# Nanobody variants against the response regulator MprA

The target was MprA, a response regulator from Geobacteraceae, and the sequence used may represent one domain of it.

Target sequence: MSIVKVLLIEDNSDDEFLALRTLKKMGFFDVKVARDGREAINMLLGDESAGLPPQIDPPSFMLLDLRLPKLDGLEVLRKLRSSGRTSGVPVYVLTSSEDPHDKEVCKNLGVIAFLPKPLTVDVFQSVLQSSAG

Starting nanobody: QLQLQESGPGLVKPSETLSLTCTVSGGSVSTSGFLESWIRQPPGKGLEWIGHIDHRENTNYNPSLENRVTISVDTSKNQFSLKLSSVTAADTAVYYCARLIRLPGKEPAIVYRGQGTLVTVSS

The two are predicted to dock like this:
């Protein structure tokens, strides 16, 4: 049994603050933040071209905003699913809109659920209960 | 801030019932999505899951202990509790209350764990 570790992938500082506050209220205290898609990949997979190893162990789950600078969230998700190190990590997508195309791509890439912004305790608890079965 | 605090006697006689209470603060004991749980660590051994109770009061117990375990919740006091009957020296351990989640395709994980309390079973 291990402590839950969370990776939040979010470029907007207000959305980051609100998500972190909600996570702390729910008792998730071991939260790392990546603020663009390249940072997320470097943290989880490292940068082989620069000789840099991964910076963190795979988290218990990730919260992923699809709208990220440098490397967008769908491409981040594709890279993570294609690596054995991270292919099994549960991913919840943070979204401010309901784009049907993005939802279909995310479903094919095994996203657990879509969470509206701002992230709230009530919504995330309900999703966690549903996904735990 | 969420906190879980164990309380109860540190010494229990063989054949009696071990009784512990976990007080939850900074959150509600019957919170959807979480499993209010008891785990223990015997001296020099790994963690052993005892059981849990969910927000609808459904319980699930470790099969090796289930005949002796009762976990219950008191929402008015924001507490949940453990009773382990007919204890022996083998039940000496550090007992933790914890809030767990079950993630898809993963082993249950600890969201928050109390500091633990040593319970010794001795004459």
């Amino acid at each position: 049994m291990s402590i839950v570790k969370v990776l939040l992938i979010e470029d907007n500082s207000d959305d980051e603050f609100l998500a972190l506050r909600t996570l702390k209220k729910m008792g998730f205290f071991d939260v790392k933040v990546a603020r663009d898609g390249r940072e997320a990949i470097n943290m989880l997979l490292g940068d082989e071209s620069a000789g840099l190893p991964p910076q963190i162990d795979p988290p218990s789950f990730m919260l992923l905003d699809l709208r990220l600078p440098k490397l967008d969230g769908l491409e981040v998700l594709r890279k993570l699913r294609s690596s054995g190190r991270t292919s099994g990590v549960p991913v919840y997508v943070l979204t401010s809109s309901e784009d049907p195309h993005d939802k279909e791509v995310c479903k094919n890439l095994g996203v657990i659920a879509f969470l509206p912004k701002p992230l709230t305790v009530d919504v995330f608890q309900s999703v966690l209960q549903s996904s735990a079965g | 801030q969420l906190q879980l605090q164990e309380s109860g006697p540190g010494l229990v006689k063989p054949s009696e019932t071990l009784s512990l209470t976990c007080t939850v603060s900074g959150g509600s004991v019957s919170t959807s999505g979480f499993l209010e749980s008891w785990i223990r660590q015997p001296p020099g051994k790994g963690l052993e899951w005892i059981g849990h109770i969910d927000h609808r009061e459904n319980t699930n117990y470790n099969p090796s202990l289930e005949n002796r375990v009762t976990i219950s919740v008191d929402t008015s006091k924001n507490q949940f509790s453990l009773k382990l009957s007919s204890v022996t020296a083998a039940d000496t351990a550090v007992y933790y209350c914890a809030r767990l989640i079950r993630l898809p395709g993963k082993e249950p994980a600890i969201v928050y764990r109390g500091q633990g309390t040593l319970v010794t079973v001795s004459s």

The site comprised the target's N-terminus (Met1 to Val4), the stretch from Met26 to Phe29, a patch around Ser60, Phe61 and Pro90, and the C-terminal helix bearing Gln125, Leu128 and Gln129. Numbering runs sequentially along each chain and follows no antibody scheme.

All structures and outcomes described here were computed, and none was measured. Each variant carried one mutation and was compared with the working design, the best-ranked sequence up to that point.

## CDR1 at the C-terminal helix and CDR3 at Pro90

Gly33Gln, in the binder's CDR1, ranked far worse. The glycine had only grazed target Gln125, Leu128 and Gln129, and the glutamine variant could not be placed reliably on the target, so no new contacts were available to explain the drop.

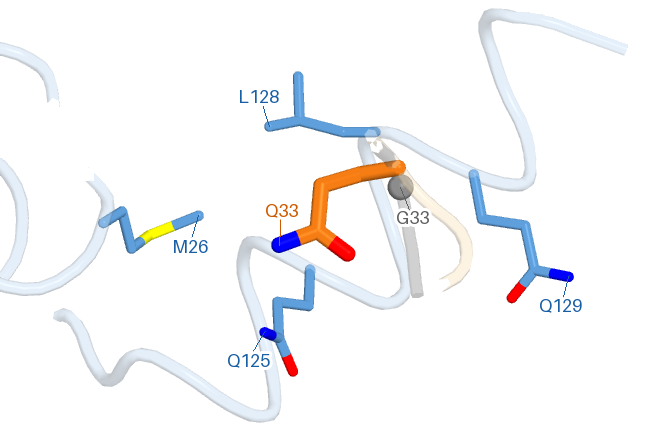
Gly33Gln beside target Met26, Gln125, Leu128 and Gln129, with the old residue in gray, the new side chain in orange and target residues in blue. In every panel, a dashed line is a polar contact in that particular model; the text goes by what most predictions agree on, which may be fewer bonds.

Lys106Ile, in CDR3, also ranked far worse. The lysine had rested against Pro90 in a target loop, whereas isoleucine left the binding arrangement uncertain. A shorter, branched side chain may be a poor substitute for lysine's flexible reach and charged tip.

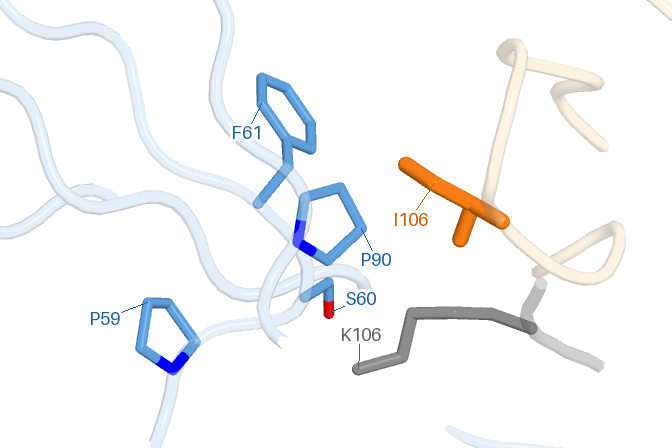
Lys106Ile with target Pro59, Ser60, Phe61 and Pro90.

Thr31Ile left the ranking about the same and was not kept. Both side chains at this CDR1 position touched target Gln125, suggesting that the threonine hydroxyl mattered little. Binder Leu2 lost its contact with target Gly27 at no evident cost.

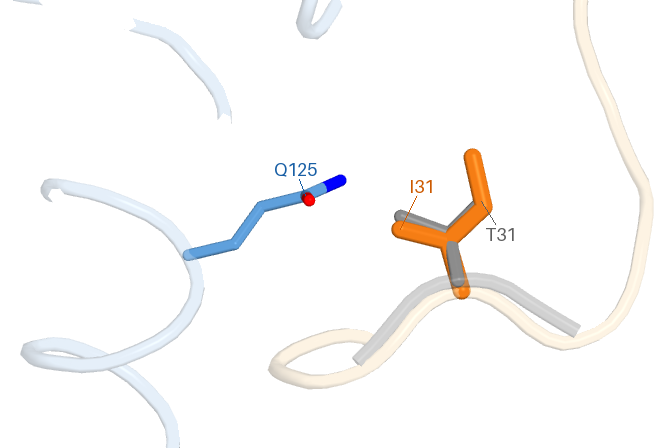
Thr31Ile next to target Gln125.

With Lys106Thr, the design ranked worse. Where lysine had met target Pro90, threonine gave no dependable model of the complex. The penalty was smaller than with isoleucine, perhaps because a polar residue suits this position better, though neither replacement had lysine's length or charge.

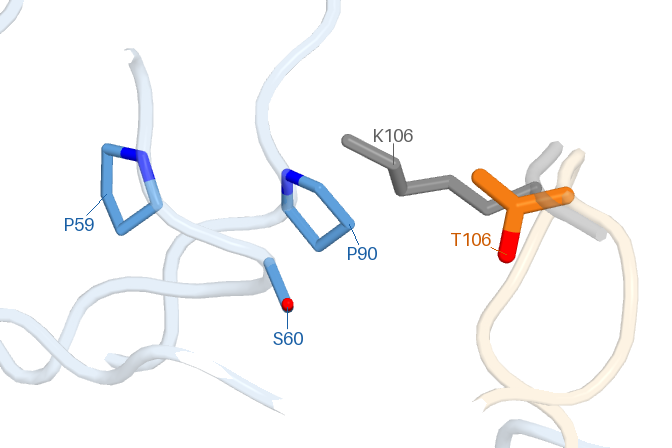
Lys106Thr with target Pro59, Ser60 and Pro90.

## The target's two chain ends

Ile110Phe, in CDR3, ranked worse. Isoleucine had lain against target Met1 and Ile3 while its backbone hydrogen-bonded to the backbone of Ser2 and Val4. Phenylalanine preserved all of this and added packing against Ser2, but binder Trp49 lost contact with Met1. The larger ring may have disturbed how the target's N-terminus settled against the framework.

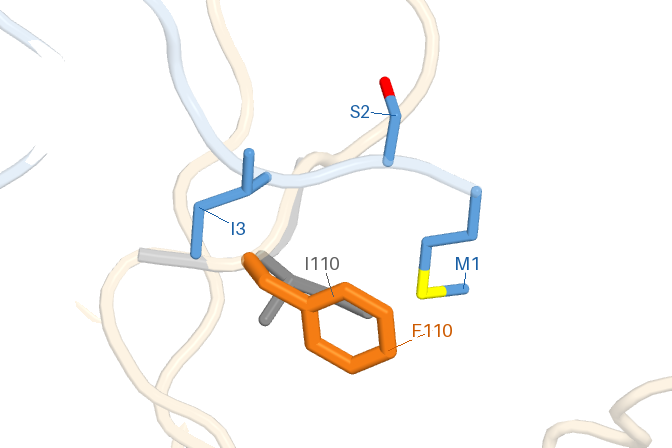
Ile110Phe alongside target Met1, Ser2 and Ile3.

Gly33Glu ranked about level with the working design and was not carried forward. Glutamate turned glycine's glancing contacts with target Gln125, Leu128 and Gln129 into fuller packing and hydrogen-bonded to Gln125. Losses elsewhere may have offset this: binder Thr31 parted from target Gln125, and binder Ile101 from target Phe28. The contacts did not explain why the similarly sized glutamine had fared so differently.

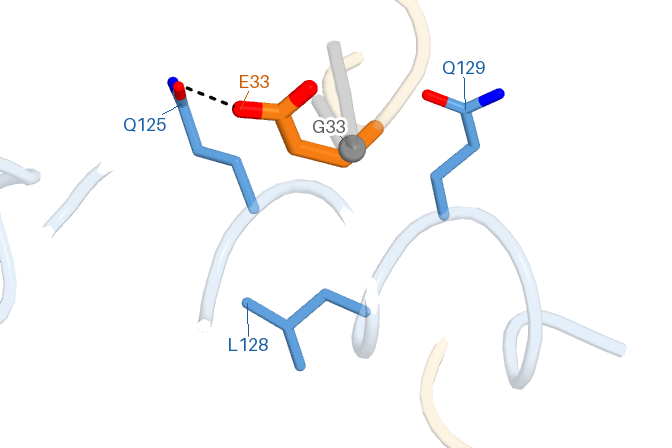
Gly33Glu facing target Gln125, Leu128 and Gln129.

## CDR3 over target Phe28 and Phe61

The Val111Thr variant ranked worse. The binder's valine had sat against target Gly27 and Phe28, and with threonine the nanobody's placement became doubtful. Because threonine has nearly the same shape but trades a methyl for a hydroxyl, the result suggested a preference for nonpolar surface here.

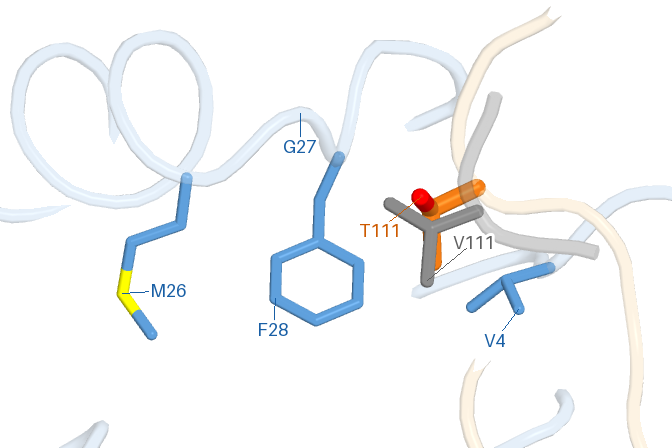
Val111Thr among target Val4, Met26, Gly27 and Phe28.

Leu103Glu ranked far worse. Leucine had covered target Ser60 and Phe61, and no trustworthy arrangement emerged with glutamate. Pressing a carboxylate against this aromatic patch would probably strip away its water with little in return.

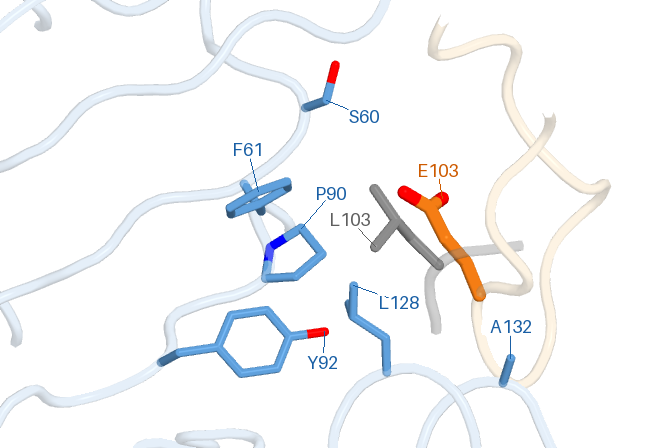
Leu103Glu, overlaid on the working design's pose, with target Ser60, Phe61, Pro90, Tyr92, Leu128 and Ala132.

Val111Leu came out far worse too. Valine's fit against target Gly27 and Phe28 gave way to an uncertain complex. Leucine is also nonpolar but is longer and branches farther from the backbone, so size and shape appeared to matter as well as polarity.

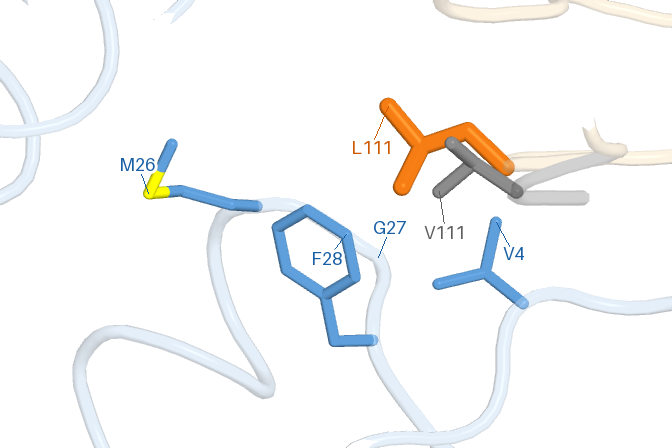
Val111Leu among target Val4, Met26, Gly27 and Phe28.

## CDR1 along target Gln125 to Gln129

Gly33Phe made the design rank far worse. Glycine had just brushed the target helix, and the phenylalanine variant had no well-defined position on the target. A rigid ring may have been too bulky for the gap between loop and helix.

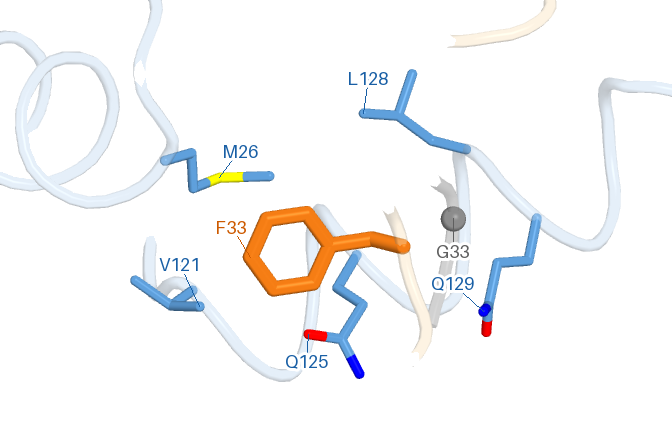
Gly33Phe with target Met26, Val121, Gln125, Leu128 and Gln129.

Gly33His likewise ranked far worse, and no reliable contacts replaced glycine's light touch on the helix. A more polar ring was thus no remedy. Crowding could account for both rings, but size alone could not explain this position, since glutamate had been tolerated and glutamine had not.

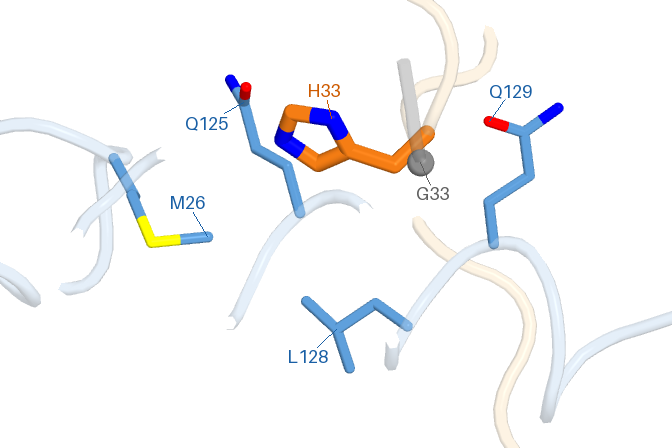
Gly33His with target Met26, Gln125, Leu128 and Gln129.

Ser32Glu ranked better and became the working design. Serine had touched and hydrogen-bonded to target Gln129. Glutamate gave up that bond and lay against both Ser126 and Gln129, while the backbone of binder Gly33 gained a hydrogen bond to Gln129. The benefit may have come from better seating of the loop on the helix, as no charge pairing was seen.

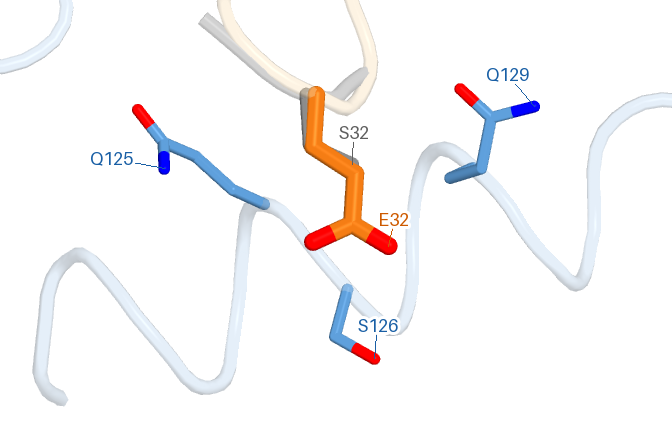
Ser32Glu facing target Gln125, Ser126 and Gln129.

## CDR3 around target Phe28, Phe29 and Phe61

Val111Asp, made with Glu32 in place, ranked far worse. Valine's contact with target Gly27 and Phe28 had no dependable counterpart in this variant. Burying a charge generally costs more than burying a hydroxyl, which would fit a steeper fall than with threonine.

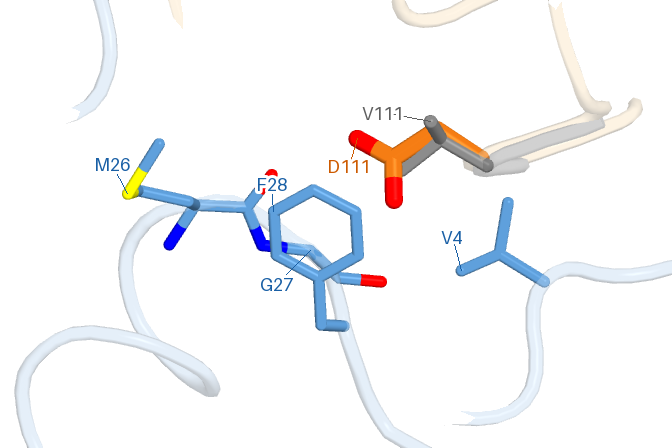
Val111Asp, overlaid on the working design's pose, with target Val4, Met26, Gly27 and Phe28.

Tyr112Trp also produced a far worse ranking. The binder's tyrosine had leaned on target Phe29, but with tryptophan the complex could not be modelled with confidence. Aromatic character was apparently not enough, and either the larger ring system or the missing hydroxyl could have been responsible.

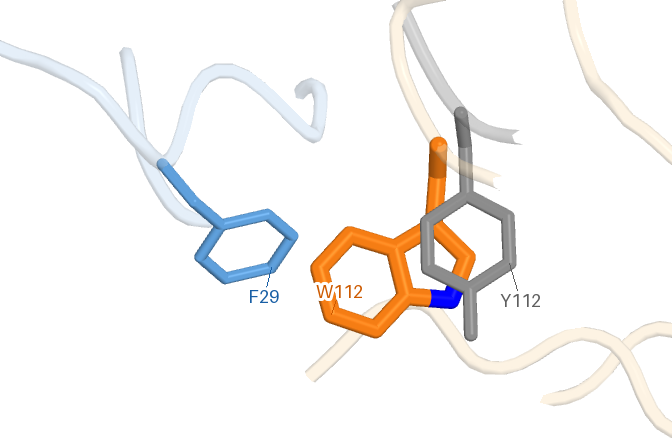
Tyr112Trp next to target Phe29.

The Leu103Tyr variant ranked far worse. Leucine had fitted against target Ser60 and Phe61, while tyrosine left the nanobody's position unresolved. Together with the glutamate result, this suggested that the patch suits a moderately sized aliphatic side chain without a polar tip.

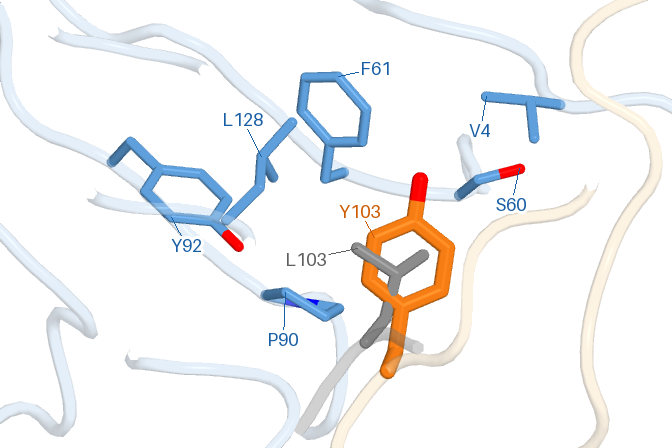
Leu103Tyr with target Val4, Ser60, Phe61, Pro90, Tyr92 and Leu128.

## CDR1 and CDR3 near target Leu128 and Ser131

Ile101Val ranked better and joined Ser32Glu in the working design. Before the mutation, this CDR3 isoleucine had contacted target Val4, Phe28 and Phe61. Valine met Leu128 instead, and binder Phe34 gained contacts with target Phe28 and Leu128. Trimming one carbon may have let the two binder loops settle together on the hydrophobic surface.

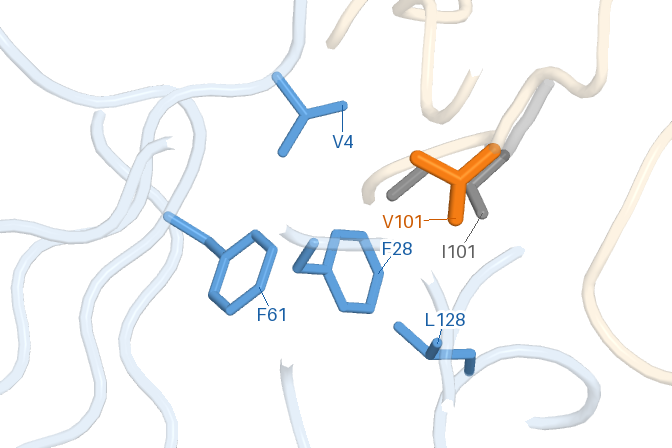
Ile101Val among target Val4, Phe28, Phe61 and Leu128.

Against that design, Phe34Ile ranked far worse. The CDR1 phenylalanine had spanned target Met26, Phe28 and Leu128, and isoleucine yielded no convincing placement. The smaller, branched side chain probably could not bridge these residues as the flat ring had.

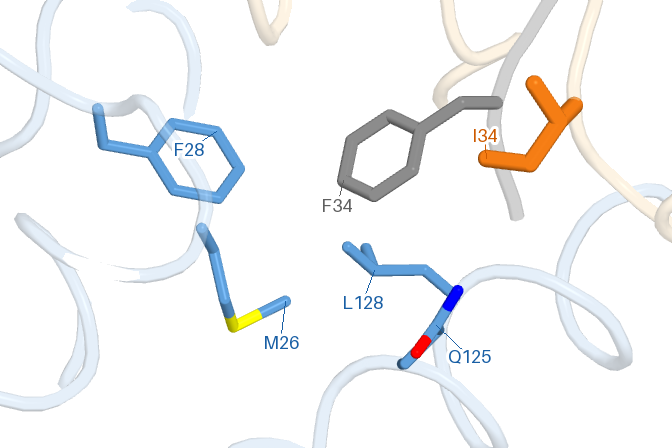
Phe34Ile with target Met26, Phe28, Gln125 and Leu128.

Pro104Met ranked far worse as well. Proline had nestled against target Ile112 and Ser131, whereas the methionine variant's contacts were uncertain. Proline restricts the backbone, so replacing it may have loosened CDR3 while also putting a longer side chain into a compact contact.

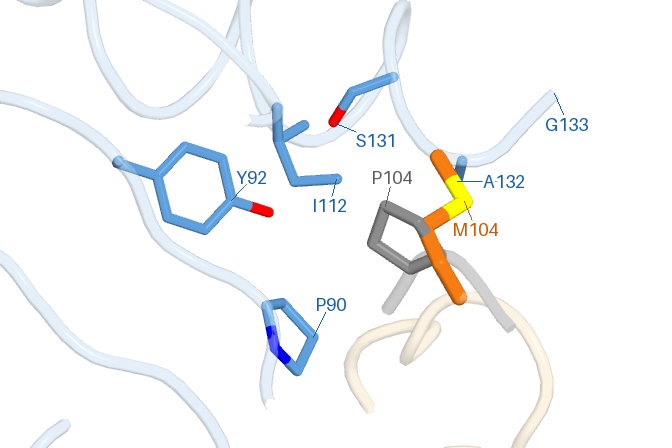
Pro104Met, overlaid on the working design's pose, with target Pro90, Tyr92, Ile112, Ser131, Ala132 and Gly133.

## The interface as a whole

The best design carried Ser32Glu and Ile101Val. It ranked far better than the starting nanobody, and its interface was predicted with confidence.

Final nanobody: QLQLQESGPGLVKPSETLSLTCTVSGGSVSTEGFLESWIRQPPGKGLEWIGHIDHRENTNYNPSLENRVTISVDTSKNQFSLKLSSVTAADTAVYYCARLVRLPGKEPAIVYRGQGTLVTVSS

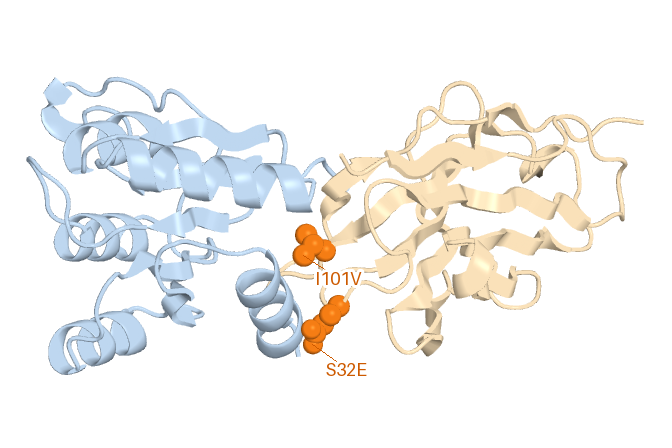
The final complex, with the target in pale blue, the binder in pale orange and the side chains of Glu32 and Val101 as orange spheres.

The predictions favored a closely fitted nonpolar center: an aromatic Phe34 across target Met26, Phe28 and Leu128, a small Val101 at target Leu128, an aliphatic Leu103 on target Ser60 and Phe61, and a compact Val111 against target Gly27 and Phe28. Binder Ile110 paired its backbone with the target's N-terminus, where Met1 also met binder Ile39, Trp49 and Leu100.

Around that center, the models favored keeping the binder's rigid Pro104, its long, charged Lys106 at target Pro90, and its Tyr112 at target Phe29. Along the helix they favored Glu32, with the binder's Gly33 backbone and His55 hydrogen-bonding to target Gln129, while position 31 accepted threonine or isoleucine.

On these predictions, the binder changes to avoid were added bulk at 103, 104, 110, 111 or 112, polar or acidic groups at 103 or 111, short branched residues at 34 or 106, and rings or glutamine at 33.